Side-chain swaps in a minibinder against a Bradyrhizobium blue copper domain protein

The target was a blue (type 1) copper domain-containing protein from an unclassified Bradyrhizobium.

Target sequence, possibly a single domain: MTANPGGAQATATPITRTFSRFTTVATAGDSAVLPNAGGSLQYTIKNAGSNSMNVFANPTASAPMSGILDSINGNSNTTPFALAAGKAVKFFCCAPGQWDTILSA

Starting binder: SDLMTEKDFKSALKDLQKEAKKMLKAQGVKPKVPKPKKGMKRKPIAAAGKKGKSAAVLQVVLQNMVADEDEYKKELAAD

In silico complex, binder last:
């Protein structure tokens, strides 16, 4: 997969696989976006590229009528998770709209 | 394809399990990893009754990583 140049959340490369691999990160901060947080969803992502990439929560509200935007590790919806080159991360949902992470050493 | 390679999956799984165990130990909790079984099912993470990266949540996540190999193999076979 290719992280999106420019690093914007709205145009970020969608993560659709449970176990995804990014091979092309042309510039530090190039972006990917998670699906809406829900249920017992988990996503594992490998940055196999040469630059750090940014992983965003989805910019739309979770499908329920809550209007609450998703977050990663309790940060604002627009705050990305930085995934360094060569690292892997597991995103997991423990509460509605809430992603938490385990990042490889 | 956008699916993780088997090499990267095995490496990532090992590293993530190690980190989850390290986080549990840092909270004074002994990690418990069940032995892999065919068809092992994930427990809901919300069933831990906690939010964030509490020991209860991390233990469920660590246990659920045992099921990741079967799930990866299913995705690989469908690919």
């Amino acid at each position: 997969m290719t992280a999106n140049p420019g690093g914007a959340q709205a145009t970020a490369t969608p993560i659709t696989r449970t176990f995804s691999r990014f091979t092309t990160v042309a510039t530090a901060g190039d972006s990917a976006v998670l699906p809406n947080a829900g249920g017992s969803l988990q996503y594992t992502i490998k940055n196999a590229g040469s630059n750090s990439m940014n992983v965003f929560a989805n910019p739309t509200a979770s499908a329920p009528m809550s209007g609450i935007l998703d977050s990663i590790n309790g940060n604002s919806n627009t705050t990305p998770f930085a995934l360094a080159a060569g690292k892997a991360v597991k995103f997991f949902c423990c509460a509605p709209g809430q992603w938490d992470t385990i990042l490889s050493a | 394809s956008d699916l993780m390679t088997e090499k990267d999956f095995k490496s990532a799984l090992k590293d993530l399990q190690k980190e989850a165990k390290k986080m549990l130990k840092a909270q004074g909790v002994k990690p418990k990893v069940p032995k892999p079984k065919k068809g092992m099912k994930r427990k809901p993470i919300a069933a831990a009754g906690k939010k964030g990266k509490s020991a209860a949540v991390l233990q469920v996540v660590l246990q659920n990583m045992v099921a990741d190999e079967d799930e990866y193999k299913k995705e690989l076979a469908a690919d």

All structures and binding outcomes here were computer predictions, not measurements.

The first step put asparagine in place of the binder's Leu58, leucine in place of Asp68 and alanine in place of Asp79. Leu58 had rested on target Ile102, Asp68 had touched target Phe19 and formed a salt bridge with Lys90, and Asp79 had paired with target Arg17. These swaps greatly weakened predicted binding, so the starting design remained the parent, the best design so far. Leu68 touched target Phe19 and Gln42, but both salt bridges were gone and Asn58 found no steady partner. Any of these losses could have contributed.

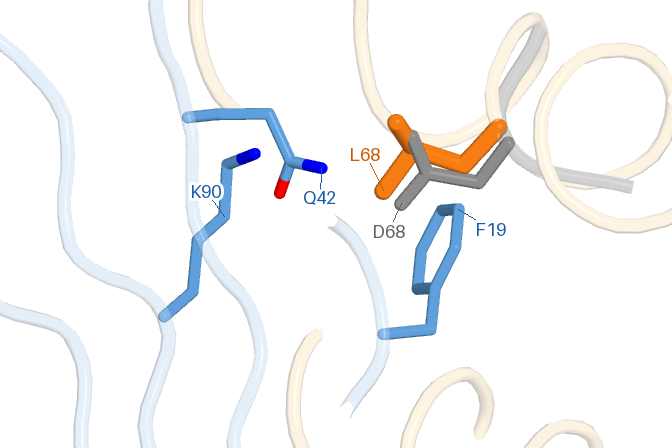
Leucine in place of binder Asp68 near target Phe19, Gln42 and Lys90, with the old side chain gray, the new one orange and target residues blue. Throughout, dashed lines are the polar contacts of just the one model drawn; the discussion ignores those that don't recur across predictions.

Next came glutamate in place of binder Asp2, glycine in place of Lys51 and glutamate in place of Asp68. Asp2 had touched target Met1 and shared a backbone hydrogen bond with Arg21, while Lys51 had lain against target Ala95. With these swaps, the binder ranked above the parent in predicted binding and replaced it. Glu2 added a hydrogen bond to the target's Met1 backbone, Gly51 only grazed target Cys94, and Glu68 reached target Gln42 while retaining Phe19 and Lys90. Longer acids may have offered extra reach at the same charge.

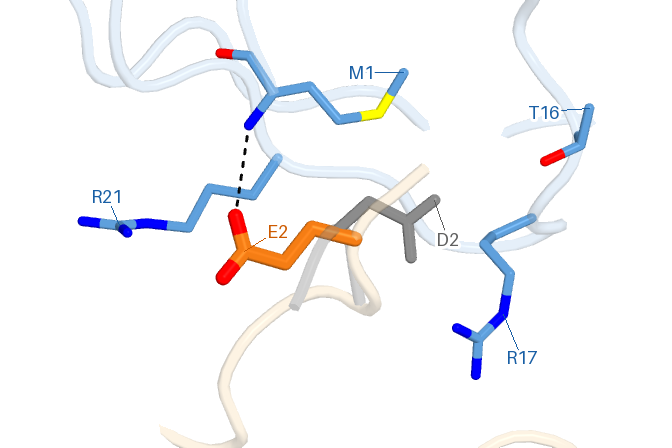
Glutamate in place of binder Asp2, with target Met1, Thr16, Arg17 and Arg21.

The following step tried phenylalanine in place of binder Met4, asparagine in place of Glu19 and leucine in place of Pro44. Met4 had bonded backbone to backbone with target Phe19 and also nestled against Ser20, Thr44, Ile45 and Lys46. Glu19 had touched target Ile102, and Pro44 had no regular partner. Predicted affinity showed a steep decline from the parent. No reliable pose emerged to explain it, though a rigid ring might fit poorly where flexible methionine had lain.

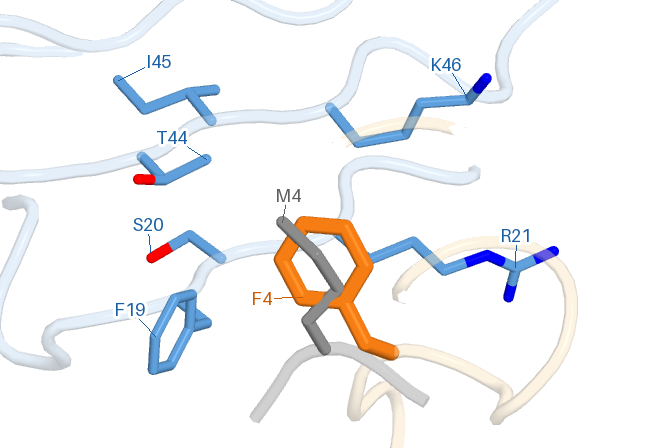
Phenylalanine in place of binder Met4, with target Phe19, Ser20, Arg21, Thr44, Ile45 and Lys46.

Glutamate in place of binder Met4 came with valine in place of Ile45 and methionine in place of Glu68. The binder's Ile45 had covered target Phe92 and Cys94, and the other two had held the Phe19 region. The predicted affinity trailed the parent's by a wide margin. In a shifted pose, Glu4 paired with target Arg21 and left methionine's site, Val45 lost target Cys94, and Met68 lost the Lys90 salt bridge. Exchanging the greasy and charged roles of positions 4 and 68 probably suited neither site.

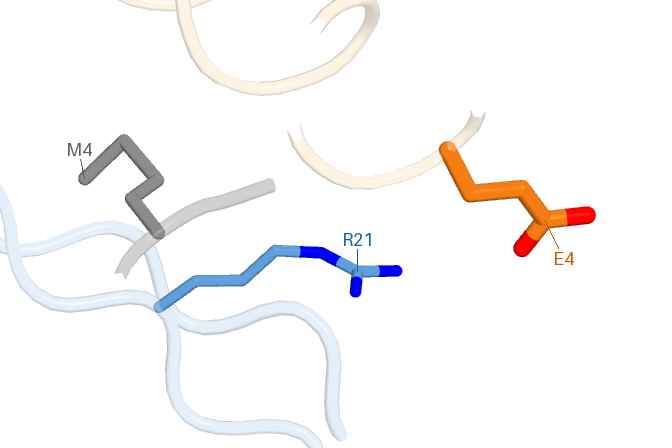
Glutamate in place of binder Met4 near target Arg21, with the parent overlaid on the new pose.

Consider next alanine in place of binder Glu19, tyrosine in place of Leu58 and glutamine in place of Glu75. The first two had touched target Ile102, while Glu75 had a salt bridge to target Arg17 and a hydrogen bond to Thr18. The combination worsened predicted binding. Tyr58 still met target Ile102, but Ala19 hardly did, and neutral Gln75 kept the hydrogen bond without the salt bridge. Thinner packing and the missing charge were both plausible causes.

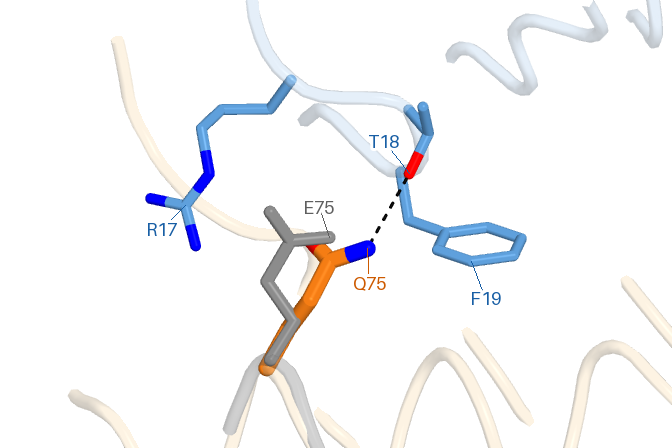
Glutamine in place of binder Glu75, with target Arg17, Thr18 and Phe19.

Another step placed glutamate in place of binder Asp15, methionine in place of Ala20 and asparagine in place of Tyr72. Asp15 and Ala20 had only skimmed target Ser104 and Ile102, respectively, whereas Tyr72 had leaned on target Phe19. This design was predicted to rank far below the parent. Met20 gained packing on target Ile102, but Asn72 scarcely reached Phe19, and the backbone bonds of binder Glu2 and Met4 disappeared. Removing the aromatic ring may have loosened that whole region.

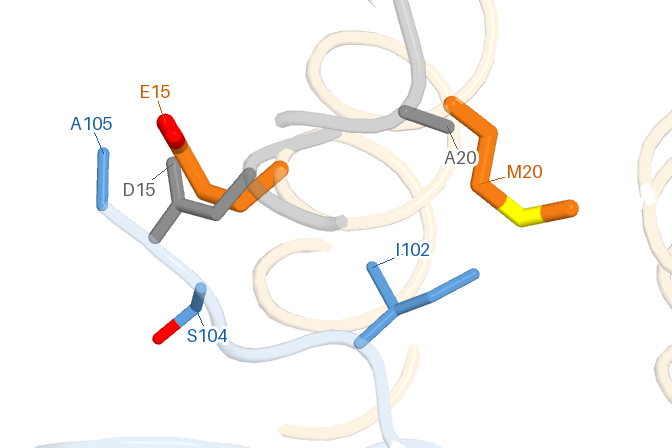
Methionine in place of binder Ala20 and glutamate in place of Asp15, with target Ile102, Ser104 and Ala105.

Methionine in place of binder Ser1, tyrosine in place of Glu2 and lysine in place of Phe9 followed. Ser1 had touched target Met1, Glu2 had bonded to the target backbone at Met1 and Arg21, and Phe9 had sat against target Phe19. The affinity prediction fell sharply from the parent's. Lys9 still touched target Phe19, but the first two residues lost their hold, and binder Met4 came away from Phe19 too. The binder's N-terminal segment appeared to have peeled off.

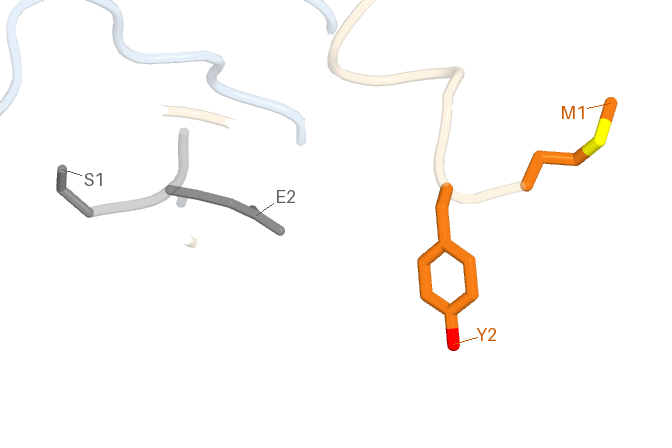
Methionine in place of binder Ser1 and tyrosine in place of Glu2, with the parent overlaid on the new pose.

The next swaps were glutamate in place of binder Ala20, valine in place of Ile45 and isoleucine in place of Lys53. Ala20 had been near target Ile102 and Ile45 on target Phe92 and Cys94. Lys53 had lain along target Asp100 and Thr101, bonding to the latter's backbone. The expected affinity fell short of the parent's. Glu20 reached target Ile102, but Val45 lost Phe92, and Ile53 picked up that ring at the expense of the hydrogen bond. Valine seemed too short to span both of isoleucine's partners.

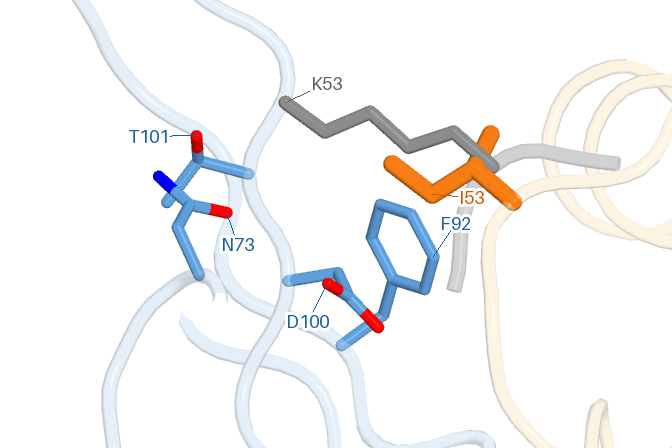
Isoleucine in place of binder Lys53, with target Asn73, Phe92, Asp100 and Thr101.

Then came asparagine in place of binder Gly52, tyrosine in place of Met65 and glutamate in place of Asp79. Gly52 had brushed target Phe92, Cys94 and Asp100, Met65 had lined target Lys90, and Asp79 had paired with target Arg17. Together the swaps made predicted binding much worse. Glu79 preserved its salt bridge and Asn52 touched target Asp100, but Tyr65 left Lys90, and binder Ile45 and Val57 both left target Cys94. A side chain at position 52 may have crowded that patch.

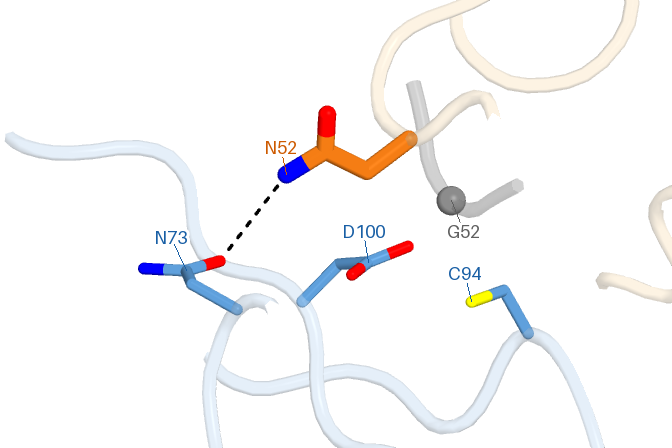
Asparagine in place of binder Gly52, with target Asn73, Cys94 and Asp100.

A step in the binder's second helix used glutamate in place of Leu58, leucine in place of Glu68 and glutamine in place of Glu71. Leu58 had met target Ile102, Glu68 had held target Phe19, Gln42 and Lys90, and Glu71 had been at the fringe of Phe19. With these changes, the binder ranked far beneath the parent in predicted binding. The pose was too uncertain to read. Chemically, the swaps put a charge at a hydrophobic contact and removed the partner of target Lys90.

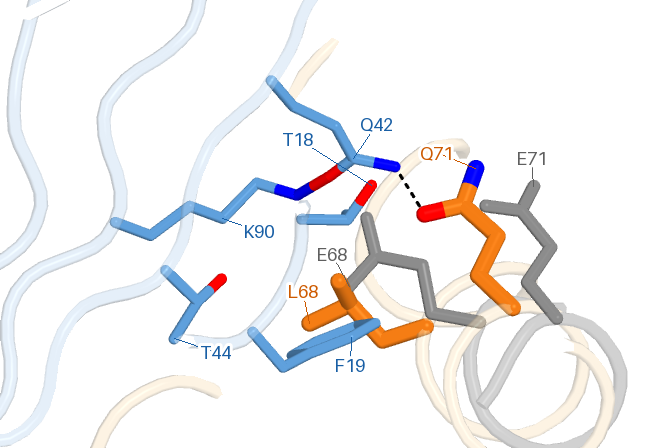
Leucine in place of binder Glu68 and glutamine in place of Glu71, with target Thr18, Phe19, Gln42, Thr44 and Lys90.

Isoleucine in place of binder Leu3 was combined with lysine in place of Ala46 and alanine in place of Lys74. Leu3 had rested on target Arg17, Ala46 had grazed target Cys93 and Cys94, and Lys74 had no steady contact. Predicted affinity improved on the parent's, and all three swaps were carried forward. Ile3 stayed on target Arg17, and the other two made no lasting contact. However, binder Ala47 and Gly52 gained backbone hydrogen bonds to target Cys94 and Asp100, respectively, suggesting an indirect benefit from a better-seated loop.

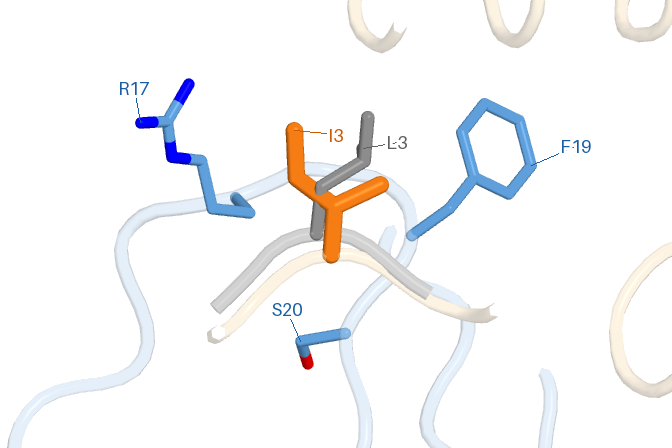
Isoleucine in place of binder Leu3, with target Arg17, Phe19 and Ser20.

The new parent received valine in place of Gly49, phenylalanine in place of Val57 and methionine in place of Val61. Gly49 had no regular partner, both valines had touched target Phe92, and Val57 had also met Cys94. The resulting predicted affinity lagged far behind the parent's. Met61 spread onto target Lys90 and Ile102, but Phe57 lost Cys94, as did binder Ile45, and Gly52 lost its bond to target Asp100. The added bulk probably pushed the loop away.

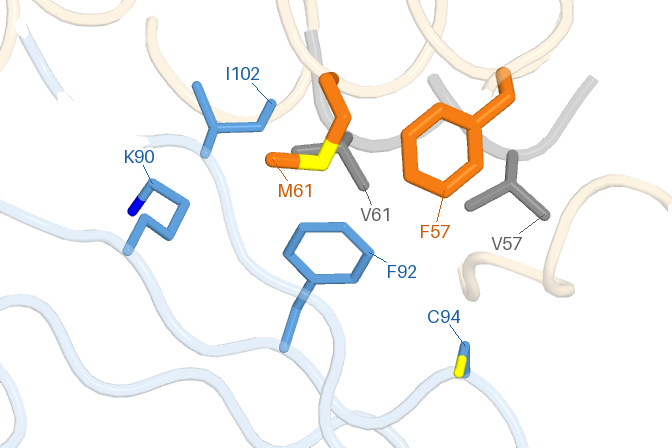
Methionine in place of binder Val61 and phenylalanine in place of Val57, with target Lys90, Phe92, Cys94 and Ile102.

Take next tyrosine in place of binder Ala47, leucine in place of Glu68 and serine in place of Tyr72. Ala47 had bonded to target Cys94, Glu68 had paired with target Lys90, and both Glu68 and Tyr72 had flanked target Phe19. This set greatly reduced predicted binding. Tyr47 lay across target Gly39 and Cys93 through Pro96, but Leu68 and Ser72 both left Phe19 for Thr18. The broad new patch apparently could not make up for losses around target Phe19 and Lys90.

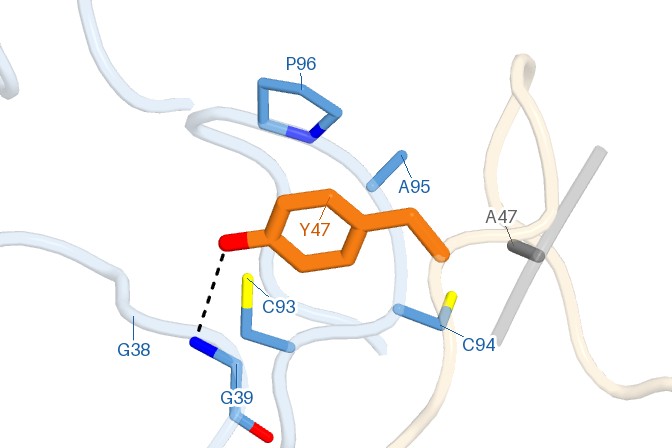
Tyrosine in place of binder Ala47, with target Gly38, Gly39 and Cys93 through Pro96.

Aspartate in place of binder Glu2 came with alanine in place of Glu71 and arginine in place of Glu75. Glu2 had engaged target Met1, Thr16 and Arg21, Glu71 had skimmed target Phe19 and Gln42, and Glu75 had hydrogen-bonded to target Thr18 and Phe19. The design was predicted to rank far below the parent. None of the new residues held a steady contact, and binder Met4 lost target Phe19. Arg75 may have been repelled by target Arg17, while also being unable to accept hydrogen bonds as glutamate can.

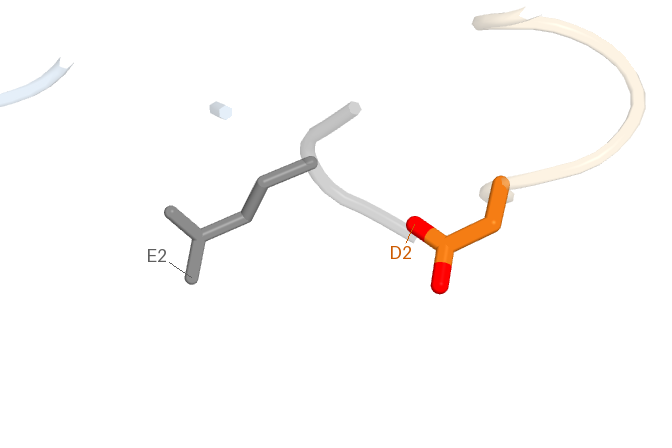
Aspartate in place of binder Glu2, with the parent overlaid on the new pose.

Aspartate in place of binder Glu2 recurred, now with glutamine in place of Glu19 and aspartate in place of Glu68. Glu19 had touched target Ile102, and Glu68 had spanned target Phe19, Gln42 and Lys90. The affinity prediction declined from the parent's. Gln19 kept its contact, Asp2 traded the bond to target Thr16 for a salt bridge with Arg17, and Asp68 lost target Gln42. This fitted the earlier suggestion that longer acids suited positions 2 and 68, though neither swap was tested alone.

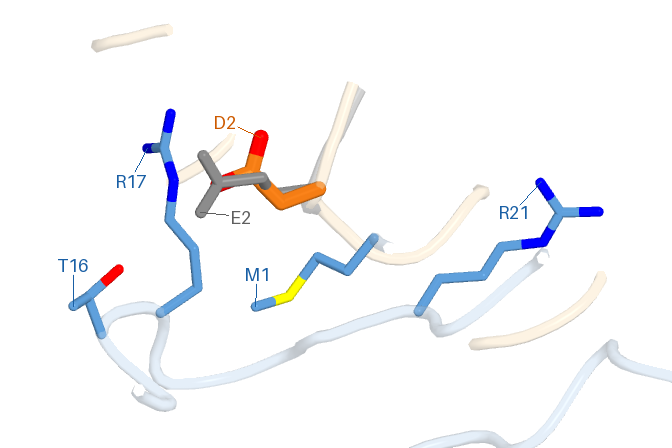
Aspartate in place of binder Glu2, with target Met1, Thr16, Arg17 and Arg21.

A further step introduced glutamate in place of binder Asp8, methionine in place of Gln27 and lysine in place of Pro36. Asp8 had paired with target Arg21 and touched the target's Lys46, while the others had no steady partners. The predicted affinity exceeded the parent's, and this design took over. Glu8 kept both contacts and added packing along target Arg21, although binder Ala47 lost its bond to target Cys94. The longer acid was a plausible contributor, but Met27 and Lys36, still clear of the target, could have acted indirectly.

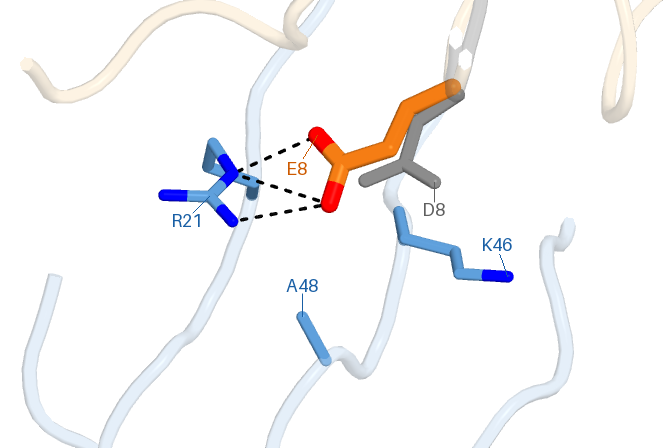
Glutamate in place of binder Asp8, with target Arg21, Lys46 and Ala48.

Consider histidine in place of binder Ser1, isoleucine in place of Met4 and tyrosine in place of Asp15. Ser1 and Asp15 had only brushed target Arg21 and Ser104, respectively, while Met4 had stretched from target Phe19 to Thr44, Ile45 and Lys46. These swaps made predicted binding far weaker. His1 stayed peripheral and Tyr15 covered target Ser104 and Ala105. Ile4 kept the backbone bond but missed target Thr44 and Ile45, suggesting that the site needed methionine's long, unbranched shape as well as its hydrophobicity.

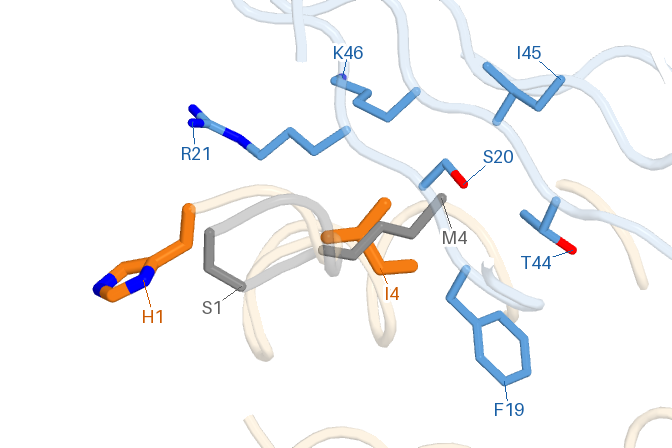
Isoleucine in place of binder Met4 and histidine in place of Ser1, with target Phe19, Ser20, Arg21, Thr44, Ile45 and Lys46.

Tyrosine in place of binder Leu16 was joined by leucine in place of Glu19 and aspartate in place of Glu71. Leu16 had sat among target Lys90, Ile102, Leu103 and Ser104, Glu19 on target Ile102, and Glu71 at the edge of target Phe19. With them, the binder ranked far below the parent in predicted binding. Yet Leu19 kept its contact, Asp71 settled on target Phe19, and Tyr16 added hydrogen bonds to the target backbone at Ala88 and Val89. Its bulk may have dislodged binder Met4, which lost target Ser20 and Ile45.

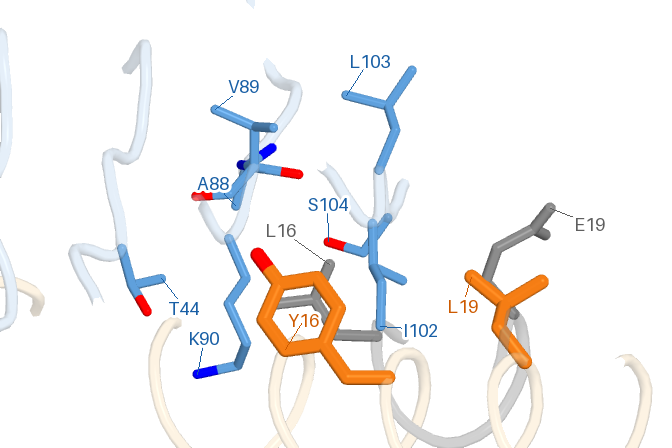
Tyrosine in place of binder Leu16 and leucine in place of Glu19, with target Thr44, Ala88 through Lys90 and Ile102 through Ser104.

Another step tried valine in place of binder Ile3, aspartate in place of Glu19 and threonine in place of Glu68. These had touched target Arg17, Ile102 and the Phe19, Gln42 and Lys90 cluster, respectively. Predicted affinity dropped from the parent's. Val3 kept its contact and Asp19 bonded to the target's Leu103 backbone, but Thr68 retained only target Phe19, and binder Leu58 and Val61 left target Ile102. The missing salt bridge and looser helix packing were likely costs.

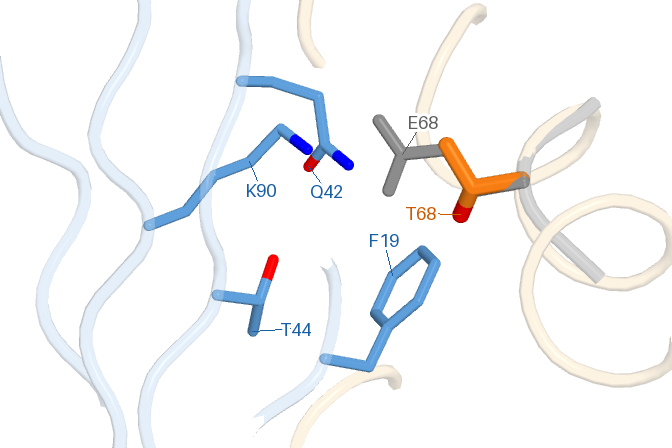
Threonine in place of binder Glu68, with target Phe19, Gln42, Thr44 and Lys90.

The best design overall was the parent that had gained Glu8, Met27 and Lys36. It also carried Glu2, Gly51 and Glu68, along with Ile3, Lys46 and Ala74, from earlier steps. It had a confidently modelled interface and was predicted to bind far better than the start.

Final binder: SEIMTEKEFKSALKDLQKEAKKMLKAMGVKPKVPKKKKGMKRKPIKAAGKGGKSAAVLQVVLQNMVAEEDEYKAELAAD

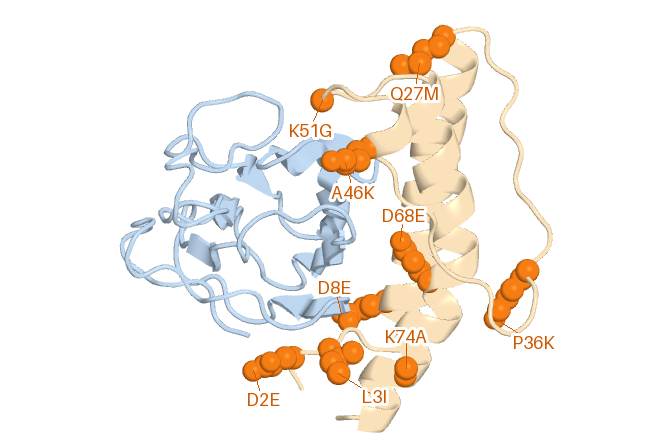
The final complex, with the target pale blue, the binder pale orange and side chains that differ from the start as orange spheres.

Because swaps always came in groups, the preferences at single positions remained inferences. Around target Phe19, the predictions favored flexible methionine at binder position 4, aromatic rings at 9 and 72, and intact backbone bonds from positions 2 and 4. Over target Phe92, Cys94 and Ile102, they favored moderate aliphatic side chains, namely binder Leu16, Ile45, Val57, Leu58 and Val61. Beside these, binder Gly52 and Lys53 supplied hydrogen bonds, and Glu19 outlasted every replacement.

The predictions also favored acids facing the target's basic residues: binder Glu68 for Lys90, Glu8 for Arg21, and Glu2, Glu75 and Asp79 around Arg17. Glutamate was preferred to aspartate at positions 2, 8 and 68. They argued against removing these charges, replacing binder Met4, shrinking Tyr72 or adding bulk at positions 16, 52, 57 and 61, even when the larger residue made new contacts of its own.